# A nanobody against a YlxR family protein, mutation by mutation

The starting design was a 112-residue nanobody, modelled with its CDR loops and part of its framework lying against helices of a YlxR family protein from Chloroflexota.

Target sequence: MGLKTVRKTQGNRPKHVPQRTCIACRQVAGKRALVRLVRTEQGVEVDPTGKRSGRGAYLHPYQECWQAALRSNRLEQALRTRISEANRQQLAAYMATLPLNAAADQAADEHHEVKSTAETHVSHPRP

Starting nanobody: EVQLVESGGGLVQAGGSLRLSCVASGITISGEVNAWYRQPPGNERDWVATIFLSFIQYADSVKGRFTVSRDNAKNTLYLQMNSLEPEDTATYYCWDYKDDIWGQGTLVTVSS

Predicted complex (target, then binder):
């Protein structure tokens, strides 16, 4: 019986896992599944930790989503700022480090790094 | 009109080296975002390296072994591949962000 929670007054829902929308494909995903971009005094930058101050926007870590955002005004609208061509090129350089789409990302996961930390060392790390 | 053409692929023994070239025509790649990708047989195309001015990044699997560079006078992108491993066998493609174009690819086969 617990009590409930009952008192959740005023329609206040329990806190949800942080969810964000990819500005390119409009799908909702958990915040950690997306890359945050932040408006700064120097322009728009990738925010790897998600902790930089400033207005943010989110994209899936796939070139497909980034191409749609960078070749349109979606990112400018989301961040309420202009993005210079030089800044777009900086962001495109980052985009070029990402998998092309979700399928490419899944294929990369199959190639799991086994030698990771091999901390166990029980073995000697032999390639 | 706009074209990227890779060359330099071939068969090489594990531990060997190759240098790939990507000659651009119809566009100027100086100052642009360019990248190398590779597609292993039967697999998806994977990112290898990116160059934009002084910004250079490598996939973890090739870091320390591959070097991307560009010769602006020749409008050519390069990928120097050292210490090749059988897992590096793939068709290698260059890509240009500005016109969103790919080359036709050049095959690299690394035998054990």
């Amino acid at each position: 019986m617990g009590l409930k929670t009952v008192r959740k007054t005023q329609g206040n829902r329990p806190k949800h896992v942080p969810q964000r929308t990819c500005i390119a494909c409009r799908q909702v995903a958990g915040k950690r599944a997306l890359v945050r971009l932040v408006r700064t005094e120097q322009g728009v930058e990738v925010d790897p930790t998600g902790k930089r101050s400033g207005r943010g926007a989110y994209l899936h870590p796939y070139q497909e989503c980034w191409q749609a955002a960078l070749r349109s005004n979606r990112l400018e609208q989301a961040l309420r700022t202009r993005i210079s061509e030089a800044n777009r090129q900086q962001l495109a350089a980052y985009m070029a480090t990402l998998p092309l789409n979700a399928a490419a990302d899944q294929a990369a996961d199959e190639h799991h790094e086994v030698k990771s930390t091999a901390e166990t060392h029980v073995s000697h790390p032999r390639p | 009109e706009v074209q990227l053409v890779e060359s330099g692929g071939g068969l090489v023994q594990a531990g060997g080296s190759l240098r790939l070239s990507c000659v651009a025509s119809g566009i100027t790649i100086s100052g642009e975002v360019n990248a190398w990708y590779r597609q292993p047989p039967g697999n998806e195309r994977d990112w290898v390296a990116t160059i934009f001015l002084s910004f250079i990044q490598y996939a973890d699997s090739v870091k320390g072994r591959f070097t991307v560079s560009r010769d602006n006078a020749k409008n050519t992108l390069y990928l120097q591949m050292n210490s090749l491993e059988p897992e590096d066998t793939a068709t290698y493609y260059c890509w240009d962000y500005k016109d969103d174009i790919w080359g036709q690819g050049t095959l690299v086969t690394v035998s054990s």

Numbering runs sequentially along each chain, without an antibody scheme. The binder's V33, T50, F52 and F55 gathered around target A93, while its G31 and E32 hydrogen-bonded to target Q89. In CDR3, W95 and Y97 rested on target M95, and Y97 and D100 on target R71. Framework residues Y37 and W47 met target A96.

All structures and effects here came from comparing computed interfaces, and none was measured. Each variant was built on and compared with the best design so far, called the parent.

## E32→L/T50→A

The predicted outcome of E32→L/T50→A was a loss of affinity. In the parent, E32 hydrogen-bonded to target Q89, and T50 lay against target A93 and A96. Leucine cannot make that bond and alanine fills less space, but the variant could not be placed reliably, so neither explanation could be checked.

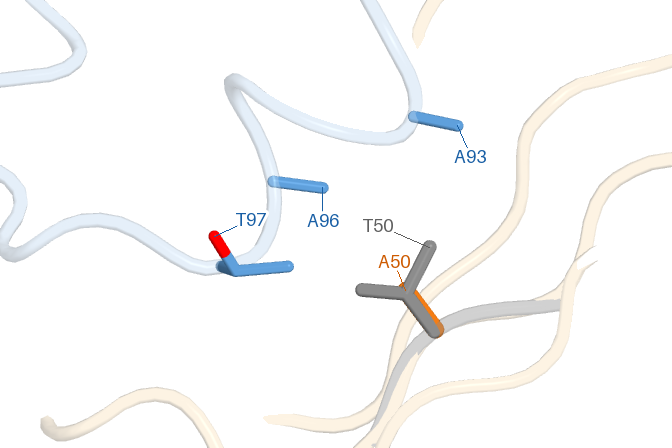
T50→A near target A93, A96 and T97, overlaid on the parent's pose, with the old side chain gray, the new one orange and target residues blue. Dashes in these pictures mark polar contacts in a single prediction; a bond that most other predictions lack is treated as absent in the text.

## E32→S/F52→Y

The model suggested that E32→S/F52→Y enhanced recognition of the target. S32 only grazed target Q89, and Y52 kept target Q89 and Q90 but left A93. As the binder shifted, its V33 backbone replaced that of G31 in bonding to Q89, its Y97 reached Q89, and its T50 left target A96. The gain may have come from this reseating. Both mutations were carried forward.

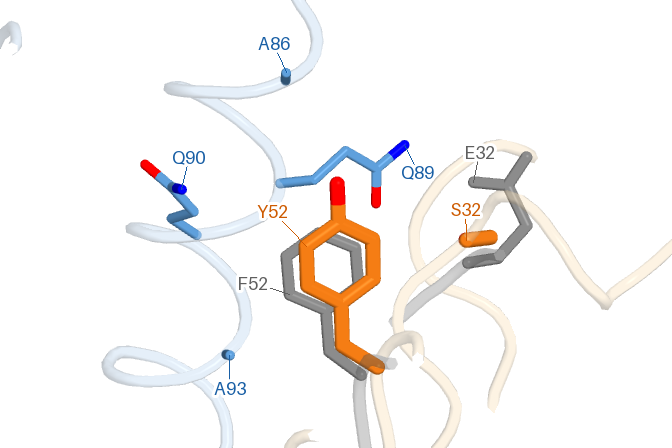
E32→S/F52→Y with target A86, Q89, Q90 and A93.

## S32→Q/Y97→K

By the model's account, S32→Q/Y97→K greatly weakened the interface. No dependable pose emerged. The parent's Y97 had spread over target R71, Q89, A92 and M95. A flexible, positive lysine seems a poor substitute for a ring beside an arginine, although Q32 may also have contributed.

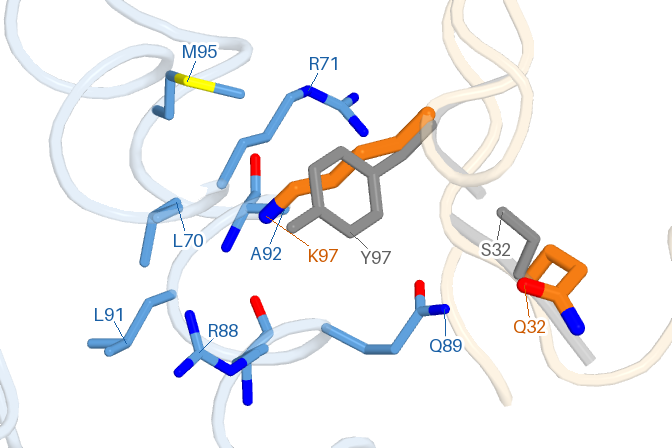
S32→Q/Y97→K on the parent's pose, with target R71, Q89, A92 and M95 among the residues drawn.

## A35→I/Y52→F

For A35→I/Y52→F, the prediction was lower affinity. I35 pressed against target A96, which alanine had only brushed, and F52 retained target Q89 and Q90. The pose moved, and binder G31 regained its backbone bond to Q89. These contacts did not explain the loss, so the parent stayed despite making fewer of them.

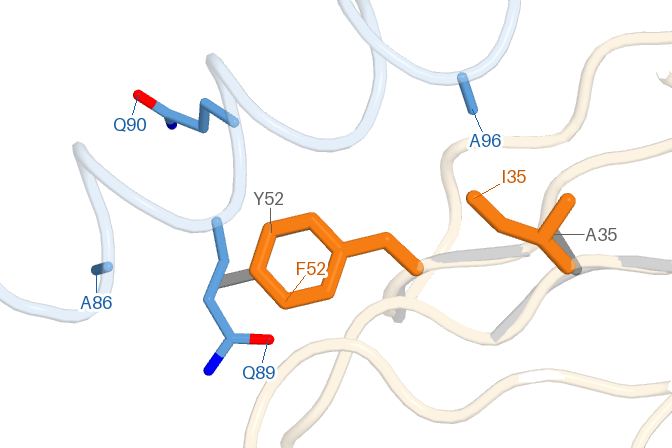
A35→I/Y52→F with target A86, Q89, Q90 and A96, the parent overlaid on the new pose.

## D100→G

Modelling suggested that D100→G hindered recognition. The parent's D100 lay against target R71 and formed a salt bridge with it, while the variant had no reliable pose. Glycine removes the side chain and loosens the backbone, either of which could have unsettled CDR3.

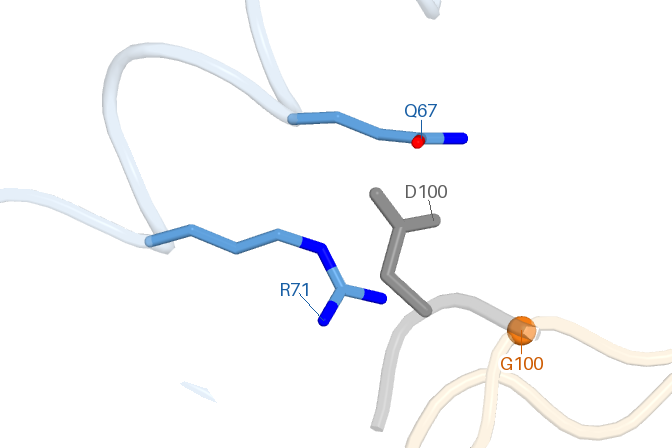
D100→G beside target Q67 and R71.

## Y52→N/D100→I

The model had Y52→N/D100→I weakening the interface severely, and its placement was uncertain. The binder gave up both the ring lying on target Q89 and Q90 and the polar partner of target R71. Either change could have been costly.

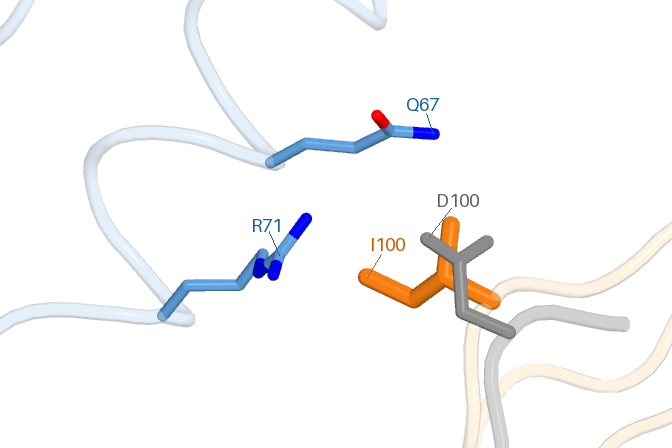
D100→I beside target Q67 and R71.

## Y97→H/D100→Q

A large loss of affinity was predicted for Y97→H/D100→Q. Again the model settled on no trustworthy pose. Histidine offers a smaller, more polar ring to target A92 and M95, and glutamine is longer than aspartate and uncharged. Both of the replaced residues had touched target R71, so their effects could not be separated.

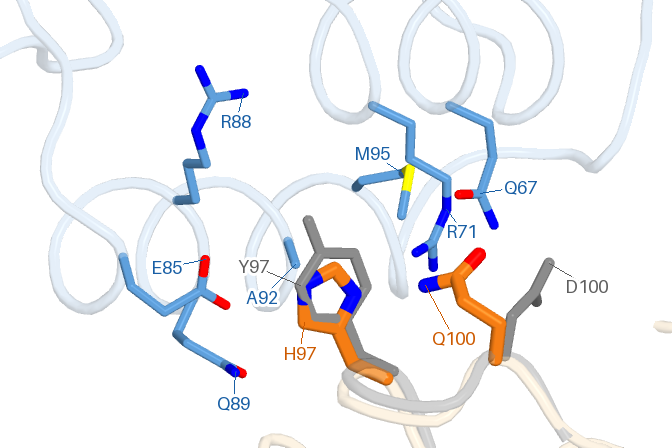
Y97→H/D100→Q on the parent's pose, with target Q67, R71, A92 and M95 among the residues drawn.

## T50→Y/F55→G

The model suggested that T50→Y/F55→G badly impaired recognition. Both CDR2 residues had rested on target A93. The variant, whose pose was unresolved, added bulk at one and removed the side chain at the other, plausibly spoiling the fit around that small alanine.

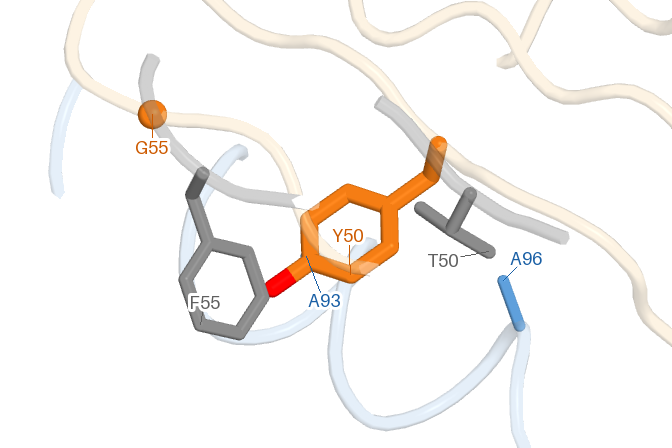
T50→Y/F55→G near target A93 and A96.

## Y97→F

According to the model, Y97→F greatly strengthened the interface. F97 kept the backbone hydrogen bond to target R71 and all of tyrosine's packing partners, and it added target L70 and R88. The binder shifted, and its Y52 left target Q90. Since the only chemical change was removal of a hydroxyl, the ring probably settled better among the nonpolar parts of these side chains. This variant became the parent.

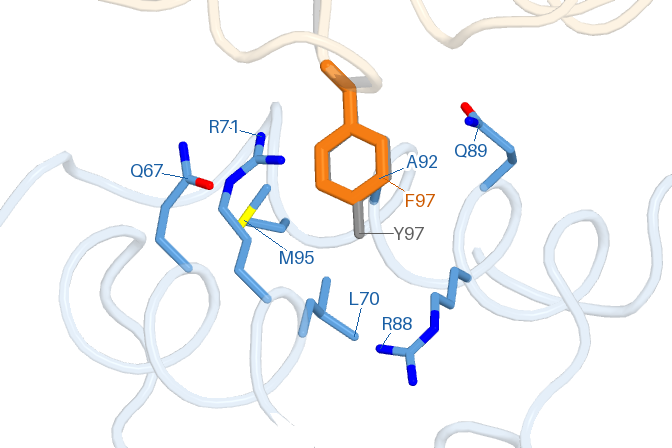
Y97→F with target L70, R71, R88, A92 and M95 among the residues drawn, the parent overlaid on the new pose.

## Q57→H/D100→Y

The predicted result of Q57→H/D100→Y was a steep drop in affinity. Q57 had skimmed target T97, and H57 had no lasting contact. Y100 lay on target Q67 and R71 without the salt bridge. In the shifted pose, binder F97 lost both its packing and its bond with R71, and binder F55 left target A93. The bulky tyrosine may have displaced a more valuable neighbour.

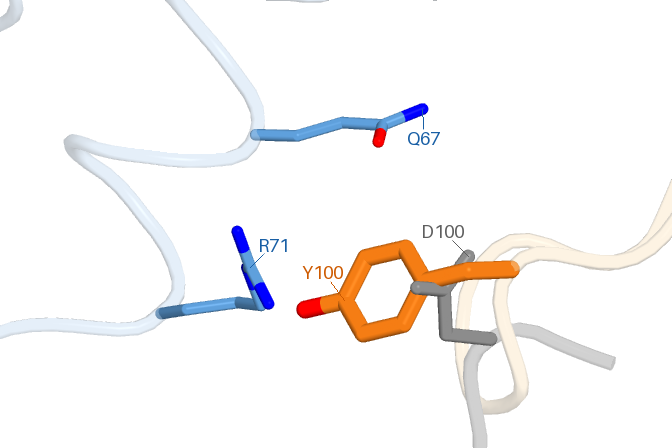
D100→Y beside target Q67 and R71.

## Q57→E/K98→S

Modelling indicated that Q57→E/K98→S improved recognition. K98 had only grazed target R71 and Q89, whereas S98 hydrogen-bonded to Q89. E57 made no stable contact. The new bond and the removal of a positive charge near R71 were plausible causes, though neither mutation was tested alone. Both entered the parent.

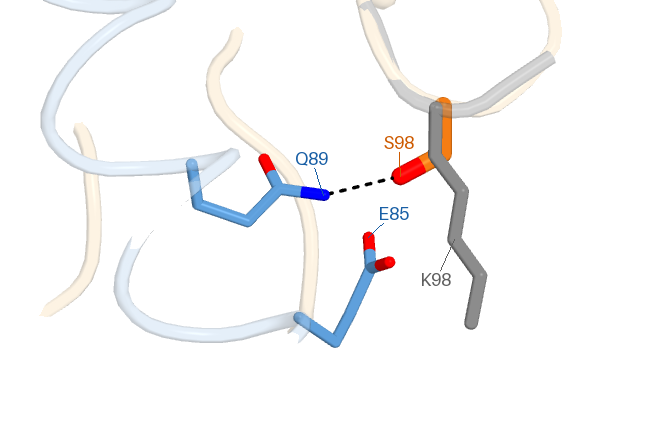
K98→S with target E85 and Q89.

## D100→N

In the model, D100→N left the interface about as strong as before. N100 still rested on target R71, without the salt bridge. Asparagine is nearly the shape of aspartate, which suggested that size and polarity mattered more here than charge. The parent kept D100.

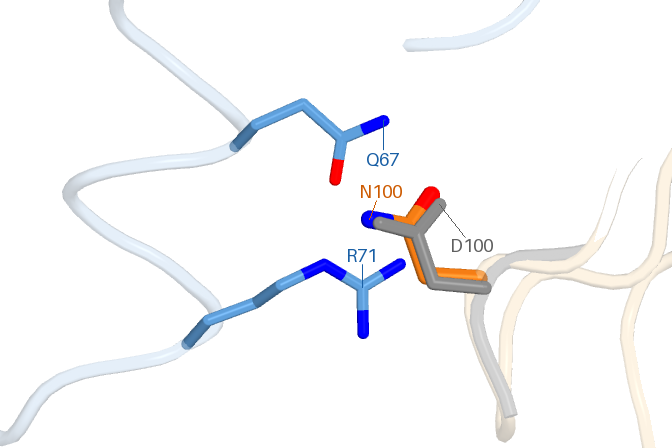
D100→N beside target Q67 and R71.

## V33→M

A large loss of affinity was the prediction for V33→M. M33 kept the backbone bond to target Q89 and the contacts with A92 and A93, but its side chain traded Q89 for A96. Binder W95 also reached target Q67. Despite these additions, a long, flexible side chain apparently suited this spot less well than compact valine.

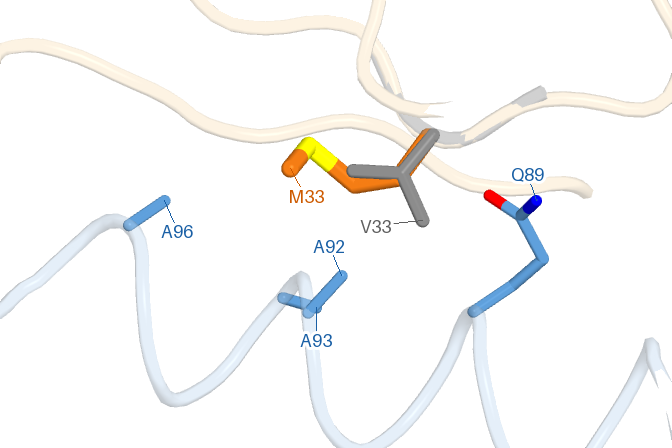
V33→M with target Q89, A92, A93 and A96.

## S32→V/D100→L

The model suggested that S32→V/D100→L strongly hindered recognition. V32 packed against target Q89, and L100 against target Q67 and R71, with no salt bridge. The binder moved: its S98 exchanged the bond to Q89 for a backbone bond to R71, and its Y37 settled against target Q63. Covering polar target residues with greasy side chains may have cost more than the packing returned.

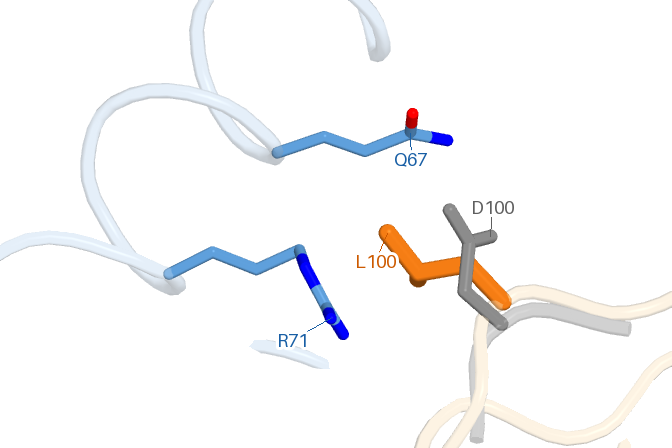
D100→L beside target Q67 and R71, the parent overlaid on the new pose.

## A35→T/Y52→F

The model showed A35→T/Y52→F leaving interface strength essentially unchanged. T35 gained a contact with target A96, and F52 lay on target Q89 as tyrosine had. This hinted that isoleucine had been the liability in A35→I/Y52→F, although the parents differed. Neither mutation was kept.

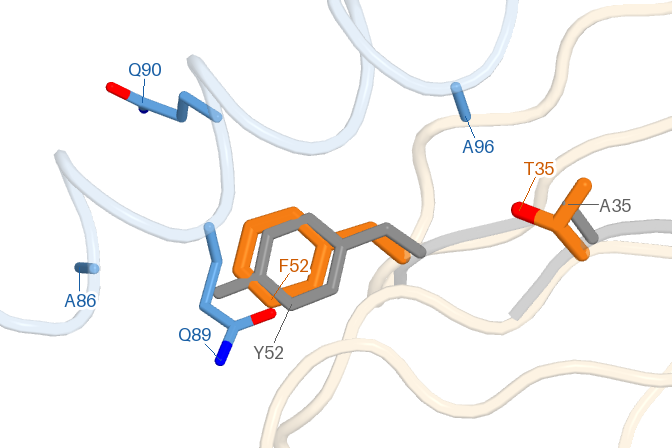
A35→T/Y52→F with target A86, Q89, Q90 and A96.

## V33→L/T50→D

For V33→L/T50→D, predicted affinity fell sharply. No reliable pose was found. Leucine enlarged a position where methionine had already fared poorly, and aspartate put a charge where threonine had touched the nonpolar target A93. Either could account for the result.

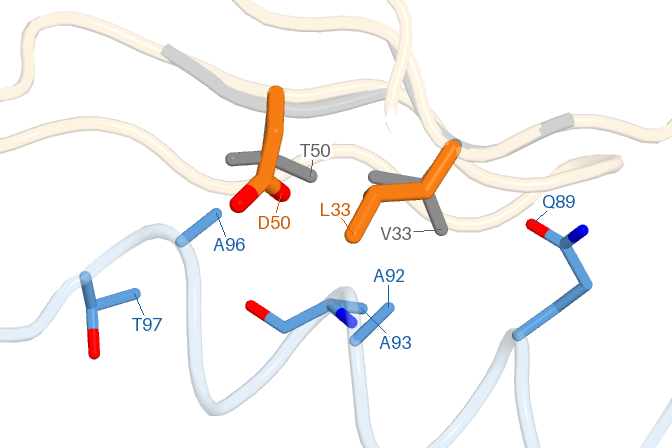
V33→L/T50→D on the parent's pose, with target Q89, A92, A93, A96 and T97.

## T50→E/S98→H

Modelling suggested that T50→E/S98→H greatly impaired recognition, and the variant's placement was doubtful. Glutamate brought length and charge to the site facing target A93, while histidine replaced the small serine bonded to target Q89. As with every mutation at binder position 50, a second change clouded the cause.

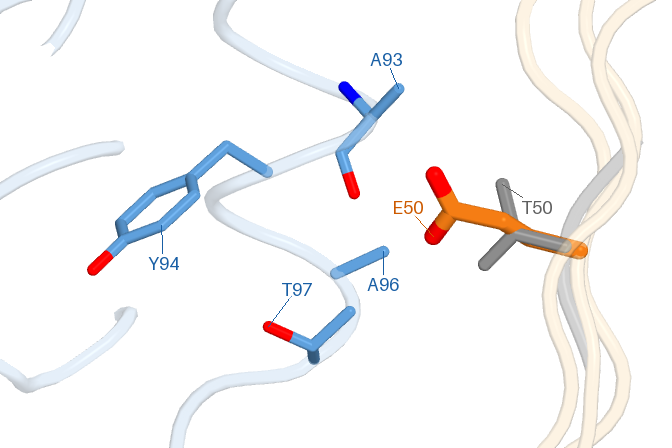
T50→E on the parent's pose, with target A93, Y94, A96 and T97.

## F97→Y/D100→S

By the model's account, F97→Y/D100→S weakened the interface greatly. Y97 retained target L70, Q89, A92 and M95 but lost R88 and all contact with R71. S100 only brushed target Q67 and R71. The hold on R71 was thus almost gone, and the direction agreed with the earlier preference for phenylalanine, though serine may have shared the cost.

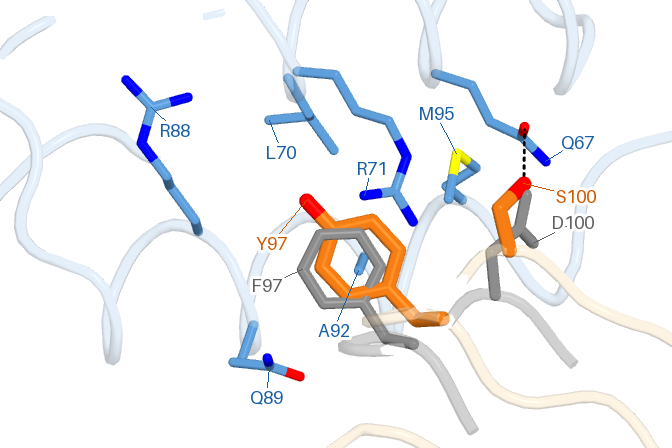
F97→Y/D100→S with target Q67, L70, R71, R88, Q89, A92 and M95.

## The final design

The best design carried E32→S/F52→Y/Q57→E/Y97→F/K98→S. Its interface was modelled with confidence, and its predicted binding was far better than that of the start.

Final nanobody: EVQLVESGGGLVQAGGSLRLSCVASGITISGSVNAWYRQPPGNERDWVATIYLSFIEYADSVKGRFTVSRDNAKNTLYLQMNSLEPEDTATYYCWDFSDDIWGQGTLVTVSS

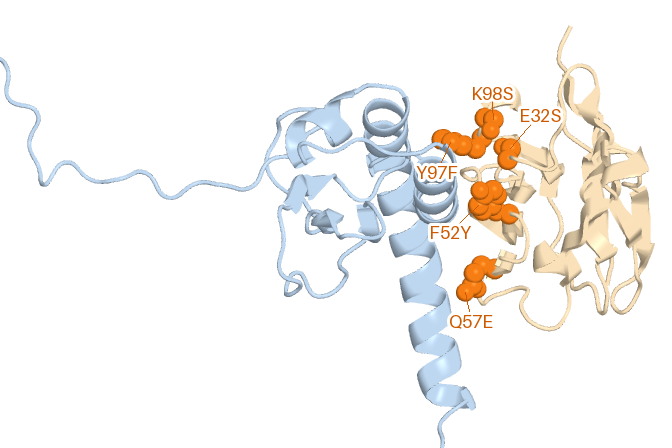
The whole final complex, with the target pale blue, the binder pale orange and side chains that differ from the start as orange spheres.

## What this target wants from a binder

The predictions favored phenylalanine at binder position 97 most clearly, with its ring among target L70, R71, R88, Q89, A92 and M95 and its backbone bonded to R71. Beside it, they favored a short polar residue, aspartate or asparagine, at binder position 100. Glycine there did worse, as did the pairs that introduced serine or a larger side chain.

Along the helix bearing target Q89, A92 and A93, they favored compact valine at binder position 33 and serine at 98, both hydrogen-bonded to Q89, the valine through its backbone. Either tyrosine or phenylalanine appeared to serve at 52. T50 and F55 covered target A93 and seemed worth keeping, although they were only changed in pairs. The binder's Y37, E44, W47 and W95 completed the interface but were never varied.

The changes to avoid, on these predictions, were a more polar residue at binder position 97, a longer one at 33, a bulky or greasy one at 100 and, less certainly, charge or bulk at 50. Extra contacts alone were a poor guide, since several variants gained them and still lost predicted affinity.